The target was an HTH araC/xylS-type domain-containing protein from Bacteroidota bacterium, or possibly one domain of it.

Target sequence: MKPSKHEHDLVLKAIIEHYTSTQFTAQRLAEIIGITEKRLNDICHTHFGKTPARLIQNYRIQRALEYHAEMGEENFNCILVGFDNHRRYVTALKKYRSTLKQ

Starting antibody Fv, with heavy (HC) and light (LC) chains each numbered sequentially: VH: DVQLQESGPGLVKPSQSLSLTCSVTGYSITSDNFNSWIRQFPGNKLEWMGYIGFNGGTAFNPSLKSRFSITRDTSKNQFFLKLNSVTTEDTATYYCTRRSIDRSGWDFWGQGTSVTVSS VL: DIQLTQTTSSLSASLGDRVTISCRASQDLDLLLNWYQQKPDGTVKLLIYYASLLASGVPSRFTASGSGRDYSLAISNLEQEDIATYFCQQSVLPPYTFGGGTKLEIK

Predicted starting complex, target first:
């Protein structure tokens, strides 16, 4: 079944609404909007050129960069944007920043 | 209901400082929001000037950083711009606006206040 | 700084028409692209955030799409109230920048 504009928008809305939960994963995203993970992968590849996990991670990092500007990087706790593991957060941040320089 | 309103002088002389106030109702400037100044030049070009965030941290357009500051008075729910050493190139309509940390769009804008820099 | 180009500075259309306004970025915006409507009296309203999501109170005849560097806003069933200038704006990196605007006139 082809992705629809409605499903495309549901993915984005779910990310915006739920990204701060450390329990929010690509699997949970699919559950929230009522589709399979396979369908979620198809939607994300077709419309965004990324995996659902990458979309979620990127959104979390984008929000974290605004917290850094607001409170200073040393005062920021990555749990505020849904990371429960600091090492994973640092890896994701470094990856995101390298993508922006391209 | 959310409302932002700009106030301040409409005419400023070159080399002086421009000071504007944004008065906010309907939300607290200390909530999860970025409160911003955006200006529009003659000819319609929009320029983001900077913001003051919910904890009082600031970010500024690099083109303005040495001349521009944002402060706030949380007890009056107001935030302010100050632009030093103005020239005629600072003639613009000045808007205050806000967005939440969770969304990327500036969803509430003031009506704008016209400022002319002229001798 | 991220540059946003709206190659069409003005366009004219009839009531009931469909128009499309384009915005091209100097780099990948990762969906952090918004659209604003500025009425002739100077009032500014958010139309679209996160590339395609309608802001509160915006009629469904406004639609938007895009990814990467290329984004568009479509307005169908043009109404008199749609006379405005439309701006794209990126939220990837400070300074947050705007496109040059596209002025819509209805003949």
């Amino acid at each position: 079944m082809k992705p629809s504009k409605h499903e495309h928008d549901l993915v984005l809305k779910a990310i915006i609404e739920h990204y701060t939960s450390t329990q929010f994963t690509a699997q949970r995203l699919a559950e929230i909007i009522g589709i399979t993970e396979k369908r979620l992968n198809d939607i994300c590849h077709t419309h965004f050129g990324k995996t659902p996990a990458r979309l979620i991670q990127n959104y979390r990092i984008q929000r974290a960069l605004e917290y850094h500007a607001e409170m200073g990087e040393e005062n920021f706790n990555c749990i505020l944007v849904g990371f429960d593991n600091h090492r994973r957060y640092v890896t994701a941040l470094k990856k995101y920043r390298s993508t922006l320089k391209q | 209901d959310v409302q932002l309103q700009e106030s301040g002088p409409g005419l400023v002389k070159p080399s002086q400082s421009l000071s504007l106030t944004c008065s906010v109702t309907g939300y607290s400037i200390t909530s999860d929001n970025f409160n911003s100044w955006i200006r529009q030049f003659p000819g319609n070009k929009l320029e983001w000037m900077g913001y003051i965030g919910f904890n009082g941290g600031t970010a500024f357009n690099p083109s303005l950083k040495s001349r521009f500051s944002i402060t706030r008075d949380t007890s009056k729910n107001q935030f302010f711009l100050k632009l030093n050493s103005v020239t005629t190139e600072d003639t613009a309509t000045y808007y205050c606006t806000r967005r939440s940390i969770d969304r990327s769009g500036w969803d509430f804008w003031g009506q704008g206040t016209s400022v002319t820099v002229s001798s | 700084d991220i540059q946003l180009t709206q190659t069409t500075s003005s366009l004219s259309a009839s009531l009931g028409d469909r128009v499309t306004i384009s915005c091209r970025a100097s780099q990948d915006l990762d969906l952090l692209l918004n659209w604003y409507q500025q009425k002739p009296d100077g009032t500014v309203k958010l139309l679209i955030y996160y590339a395609s999501l309608l802001a509160s109170g915006v009629p469904s005849r406004f639609t938007a799409s895009g990814s990467g560097r290329d984004y568009s806003l479509a307005i169908s069933n043009l109404e008199q109230e749609d006379i405005a200038t439309y701006f794209c704006q990126q939220s990837v990196l400070p300074p947050y920048t705007f496109g040059g605007g596209t002025k819509l006139e209805i003949k």

Every structure and binding outcome here was computed, and nothing was measured.

## Design 1

With asparagine in place of LC Leu32, in CDR-L1, the design was predicted to bind more tightly than the starting antibody. Both side chains rested against target Gln62, a polar neighbour that may suit an amide better. LC Gln27 and Val92 also gained contact with target Leu100, while LC Tyr96 lost its hydrogen bond to target Glu66. This design became the template for further replacements.

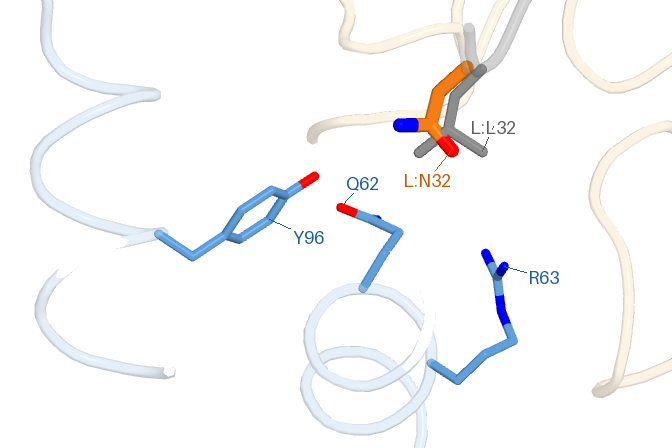
Asparagine in place of LC Leu32 near target Gln62, Arg63 and Tyr96, with the old side chain gray, the new one orange and target residues blue. Here and below, any dashes link polar atoms that lie close in one sampled model; some don't hold up in repeat predictions, and the text doesn't count them.

## Design 2

Alanine in place of LC Ser52, in CDR-L2, left predicted binding about the same. Either residue only grazed target Lys5, His8, Asp9 and Leu12, suggesting that the hydroxyl contributed little. The template was unchanged.

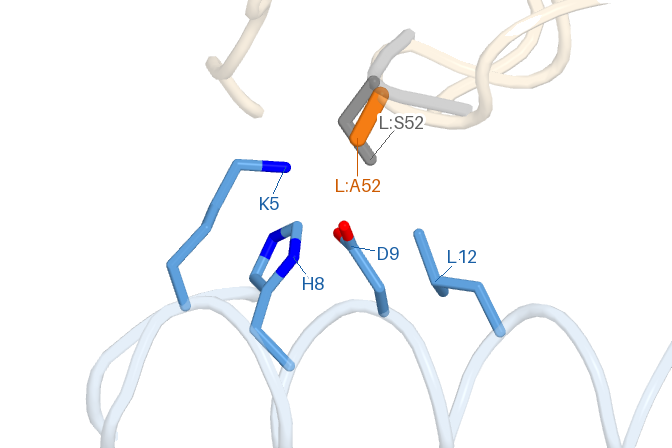
Alanine in place of LC Ser52 beside target Lys5, His8, Asp9 and Leu12.

## Design 3

This design put glutamate in place of LC Gln27 (CDR-L1), leucine in place of LC Tyr50 (CDR-L2) and threonine in place of LC Ser91 (CDR-L3). It was expected to be a much weaker binder and was dropped. Residue 27 lost its hydrogen bond to the backbone of target Leu100, while residue 91 kept its backbone bond to target Gln62. Leucine still met target Leu12, Ile16 and Tyr59, perhaps covering them less well than the ring had, but no single replacement could be blamed.

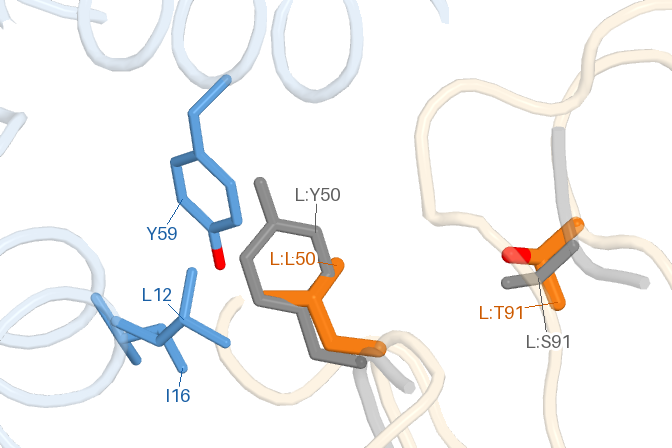
Leucine in place of LC Tyr50 and threonine in place of LC Ser91, with target Leu12, Ile16 and Tyr59.

## Design 4

Aspartate in place of HC Gly57 (CDR-H2) and threonine in place of LC Tyr49 (framework) made binding far less likely, by the model. Glycine's backbone hydrogen bond to target Glu70 gave way to a nearby negative charge, which probably repelled that glutamate. Threonine also lost tyrosine's faint contact with target Ile16. Neither was kept.

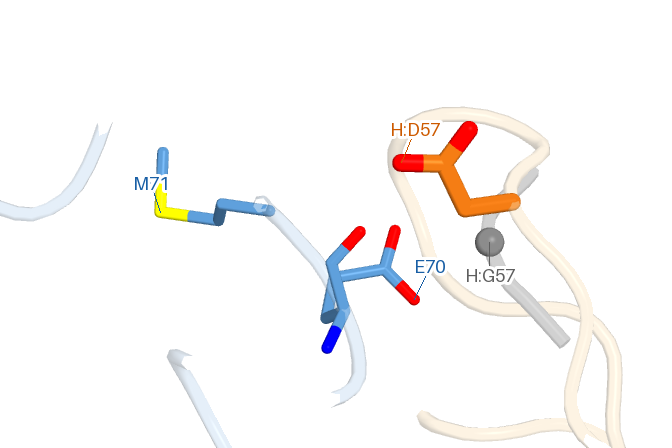
Aspartate in place of HC Gly57 near target Glu70 and Met71.

## Design 5

Alanine in place of LC Asn32 gave a design predicted to bind more weakly, so asparagine stayed. The methyl group scarcely reached target Gln62, and LC Ser91 and Val92 lost their backbone hydrogen bonds to it, although LC Asp30 gained bonds there. Taken with the original leucine, this suggested that the position needed both reach and polarity.

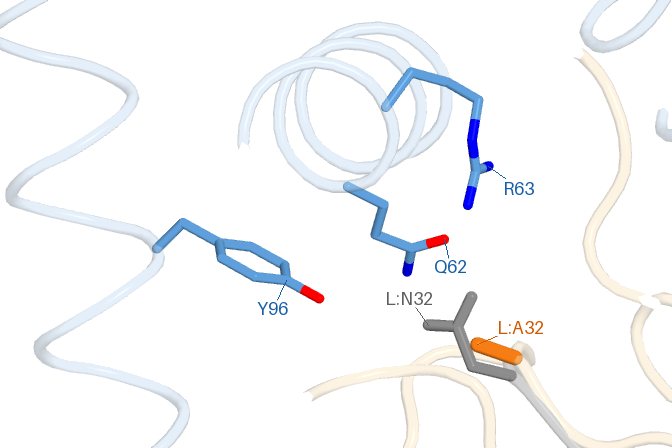
Alanine in place of LC Asn32, with target Gln62, Arg63 and Tyr96.

## Design 6

With asparagine in place of both LC Leu53 (CDR-L2) and LC Tyr96 (CDR-L3), the design was expected to be a weaker binder. Leucine had lain against target Asp9, Leu12 and Lys13; its successor hydrogen-bonded to the Lys13 backbone and touched Ile16. Residue 96 lost a marginal contact with target Glu66. The new bond may not have repaid the lost nonpolar packing, and the template stood.

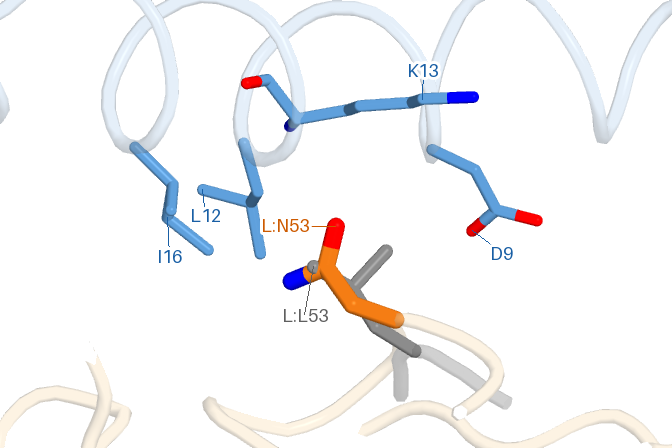
Asparagine in place of LC Leu53 among target Asp9, Leu12, Lys13 and Ile16.

## Design 7

Valine in place of LC Ser52 was about as likely to bind as the template, by the model, and was not adopted. Serine's glancing contacts gave way to a hydrogen bond with target Lys5, made through the binder's backbone and so needing no particular side chain.

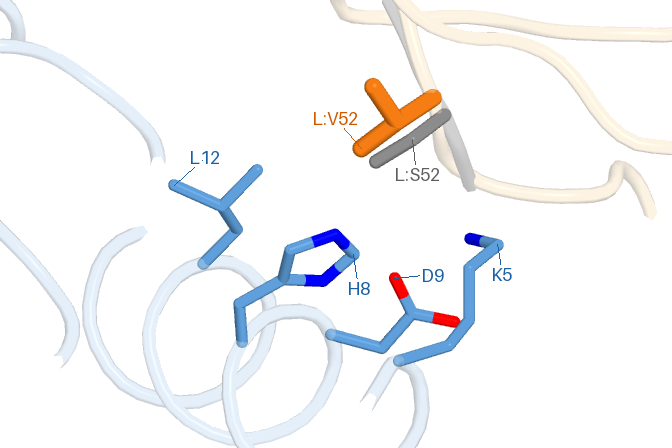
Valine in place of LC Ser52 near target Lys5, His8, Asp9 and Leu12.

## Design 8

CDR-H3 received glutamate in place of HC Ser100, phenylalanine in place of HC Ile101 and proline in place of HC Asp102. The result was predicted to bind more tightly and became the template. Isoleucine had rested on target Tyr67, whereas phenylalanine spread across Arg63, Glu66 and Tyr67. Proline gave up aspartate's hydrogen bond to target Tyr19 but lay against Tyr19 and Arg63 and kept the backbone bond to Tyr59. Residue 100 had no lasting target contact in either form. Broader packing and a stiffer loop may have helped, though the replacements were not tested separately.

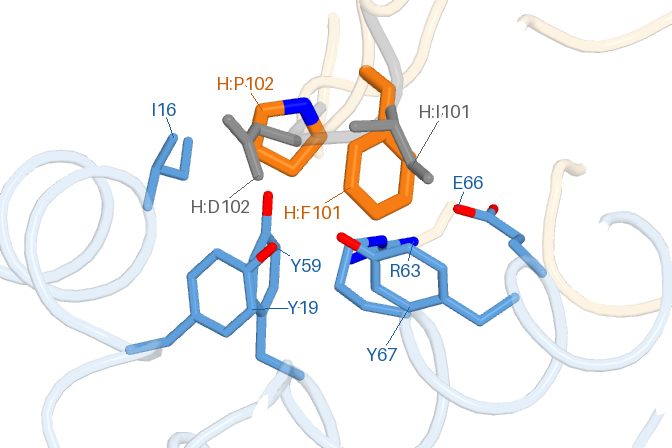
Phenylalanine in place of HC Ile101 and proline in place of HC Asp102, with target Ile16, Tyr19, Tyr59, Arg63, Glu66 and Tyr67.

## Design 9

Phenylalanine in place of LC Gln27 and valine in place of LC Tyr50 produced what was expected to be a far weaker binder. Residue 27 traded its hydrogen bond to target Leu100 for packing. Valine reached only target Leu12, losing Ile16 and Tyr59, so it was probably too small for this hydrophobic patch. The pair was discarded.

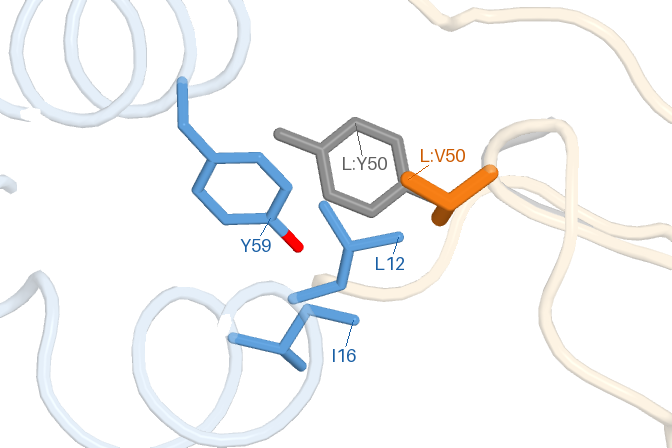
Valine in place of LC Tyr50, with target Leu12, Ile16 and Tyr59.

## Design 10

This design combined alanine in place of HC Tyr51 and asparagine in place of HC Gly53, both in CDR-H2, with aspartate in place of LC Tyr50. By the model it was much less likely to bind, and it was set aside. In the template, HC Tyr51 had brushed target Glu66 and Ala69, and the HC Gly53 backbone had bonded to target Glu70. No reliable complex emerged, so the new contacts were unknown, but a charge facing target Leu12 and Ile16 was a plausible liability.

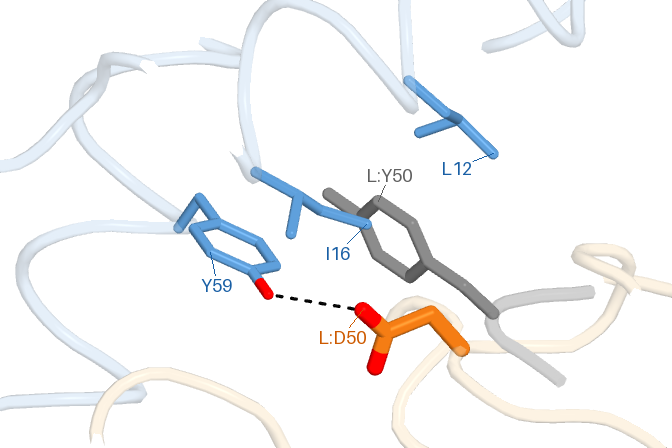
Aspartate in place of LC Tyr50, shown with target Leu12, Ile16 and Tyr59.

## Design 11

Tryptophan in place of HC Phe34 (CDR-H1), tyrosine in place of HC Gly57 and tryptophan in place of LC Leu93 (CDR-L3) gave a design predicted to bind more weakly. Residue 34, already against target Glu70, added a hydrogen bond to it and contact with Glu66. Residue 57 settled on target Ala69, and residue 93 stayed on target Leu100. These contacts did not explain the decline, though elsewhere LC Asp28 lost a salt bridge to target Lys50. The template was retained.

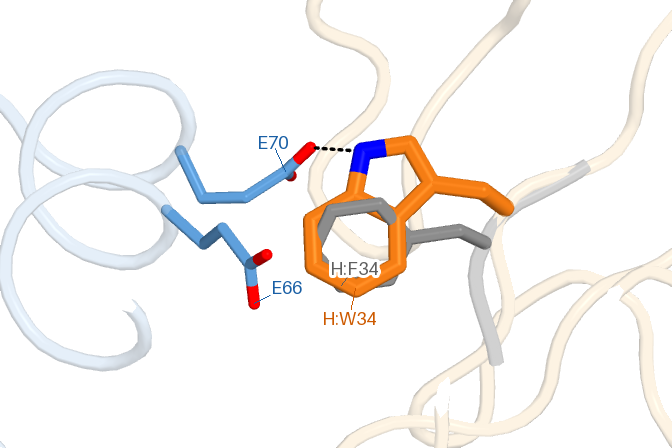
Tryptophan in place of HC Phe34 beside target Glu66 and Glu70.

## Design 12

Leucine in place of LC Ser91 made binding less likely, by the model, and was not kept. Serine had hardly met target Gln62, while leucine formed a backbone hydrogen bond to it. The contacts left the outcome unexplained.

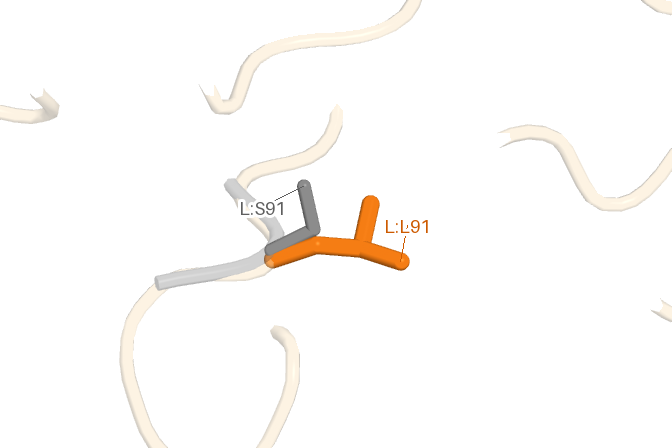
Leucine in place of LC Ser91, with no target residue close enough to draw.

## Design 13

With asparagine in place of both HC Arg103 (CDR-H3) and LC Asp30 (CDR-L1), and aspartate in place of LC Tyr50, the design was predicted to bind far more weakly. It could not be placed reliably on the target. HC Arg103 had only skimmed target Ile16 and Tyr59, but LC Asp30 had made a salt bridge to target Lys50 and a hydrogen bond to Asn58. Losing that charge, the tyrosine's packing or both may have mattered. Nothing was carried forward.

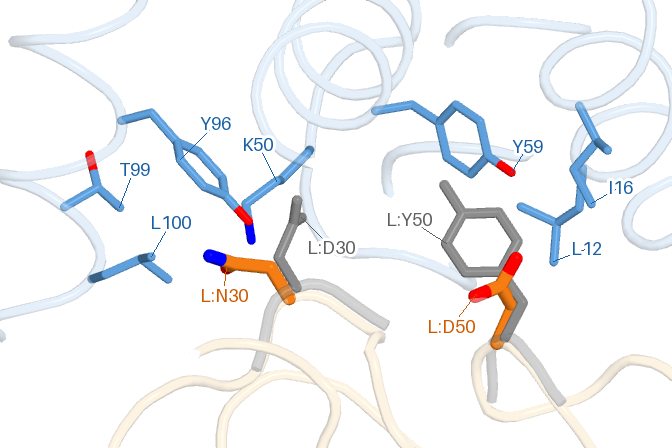
Asparagine in place of LC Asp30 and aspartate in place of LC Tyr50, laid onto the template's pose with target Leu12, Ile16, Lys50, Tyr59, Tyr96, Thr99 and Leu100.

## Design 14

Leucine in place of LC Ser52 was expected to bind about as well as the template. It exchanged a backbone hydrogen bond to target Lys5 for packing against target Leu12 and Phe48. The position appeared tolerant, and serine remained.

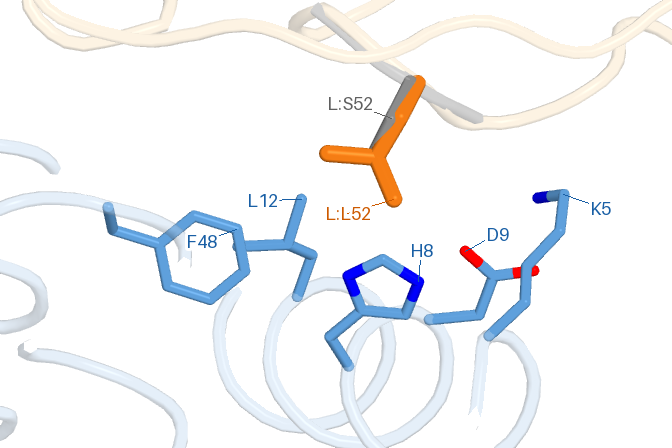
Leucine in place of LC Ser52 near target Lys5, His8, Asp9, Leu12 and Phe48.

## Design 15

Lysine in place of HC Ile52 and arginine in place of HC Gly53, both in CDR-H2, yielded a design expected to be a stronger binder. Arginine formed a salt bridge with target Glu70 where glycine had offered a backbone hydrogen bond, and lysine lost isoleucine's slight contact with it. The binder shifted: HC Tyr51 bonded to Glu70 and HC Phe101 moved from target Arg63 to Thr20. Positive charge probably suited this acidic patch, though neither replacement was tested alone. This became the template.

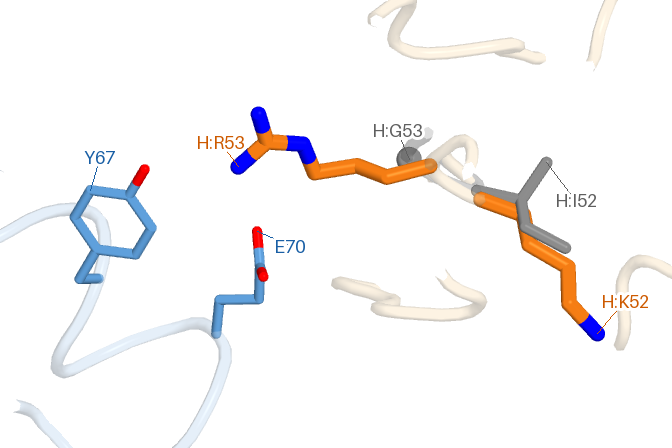
Arginine in place of HC Gly53 and lysine in place of HC Ile52 near target Tyr67 and Glu70, with the old binder laid onto the new pose.

## Design 16

This design carried aspartate in place of HC Tyr51, phenylalanine in place of HC Arg99 (CDR-H3) and glutamate in place of LC Val92 (CDR-L3). It was predicted to bind more weakly and was dropped. Residue 51 let go of target Glu70, and residue 99 swapped its salt bridge to target Glu66 for packing. Unlike valine, which had grazed target Arg63 and Glu66, glutamate bonded to target Gln62 and Tyr96. The pose moved and HC Arg53 lost its salt bridge, suggesting that poorer charge pairing outweighed the gains.

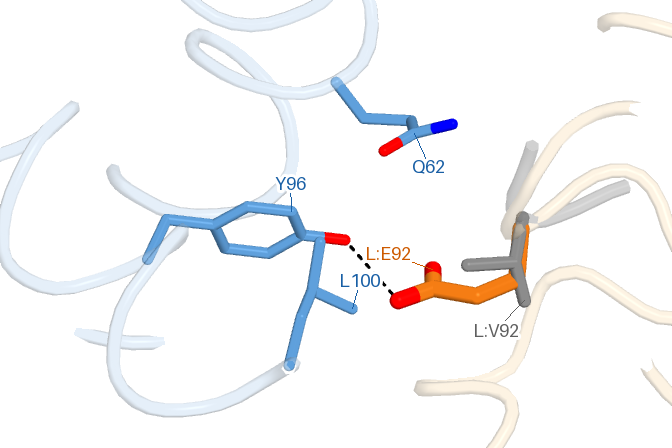
Glutamate in place of LC Val92 near target Gln62, Tyr96 and Leu100, with the old binder laid onto the new pose.

## Final design

Design 15 was the best overall, with a confidently modelled interface, and was predicted to bind much more tightly than the starting antibody. It carried LC Asn32 and HC Lys52, Arg53, Glu100, Phe101 and Pro102.

Final sequence: VH: DVQLQESGPGLVKPSQSLSLTCSVTGYSITSDNFNSWIRQFPGNKLEWMGYKRFNGGTAFNPSLKSRFSITRDTSKNQFFLKLNSVTTEDTATYYCTRREFPRSGWDFWGQGTSVTVSS VL: DIQLTQTTSSLSASLGDRVTISCRASQDLDLNLNWYQQKPDGTVKLLIYYASLLASGVPSRFTASGSGRDYSLAISNLEQEDIATYFCQQSVLPPYTFGGGTKLEIK

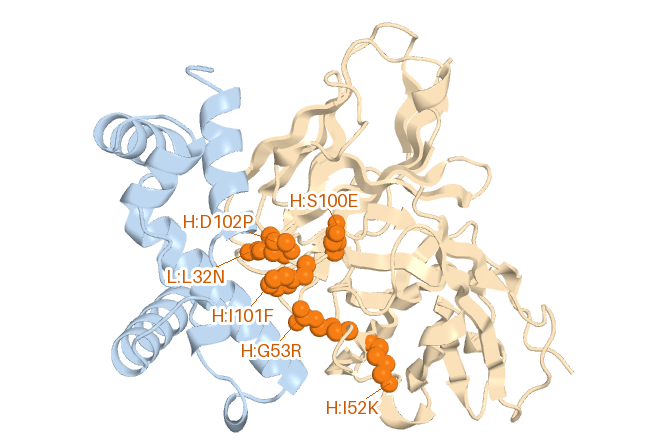
The final complex, with the target pale blue, the binder pale orange and side chains that differ from the start as orange spheres.

The predictions favored positive and hydrogen-bonding side chains facing the target's acidic residues: HC Arg53 and Tyr51 at Glu70, HC Arg99 and LC Tyr96 at Glu66, and HC Arg103 at Glu17. Target Gln62 suited the polar LC Asp30 and Asn32, the latter outperforming both leucine and alanine. The hydrophobic patch of target Leu12, Ile16 and Tyr59 appeared to want an aromatic ring at LC Tyr50, flanked by LC Leu53, while HC Phe101 and Pro102 covered target Thr20, Ile16 and Glu17.

The predictions argued against leucine at LC position 91 and, from combined replacements only, against acidic residues near target Glu70 and smaller or charged residues at LC position 50. Every design that lost that tyrosine was expected to be a far weaker binder. LC position 52 accepted serine, alanine, valine and leucine about equally.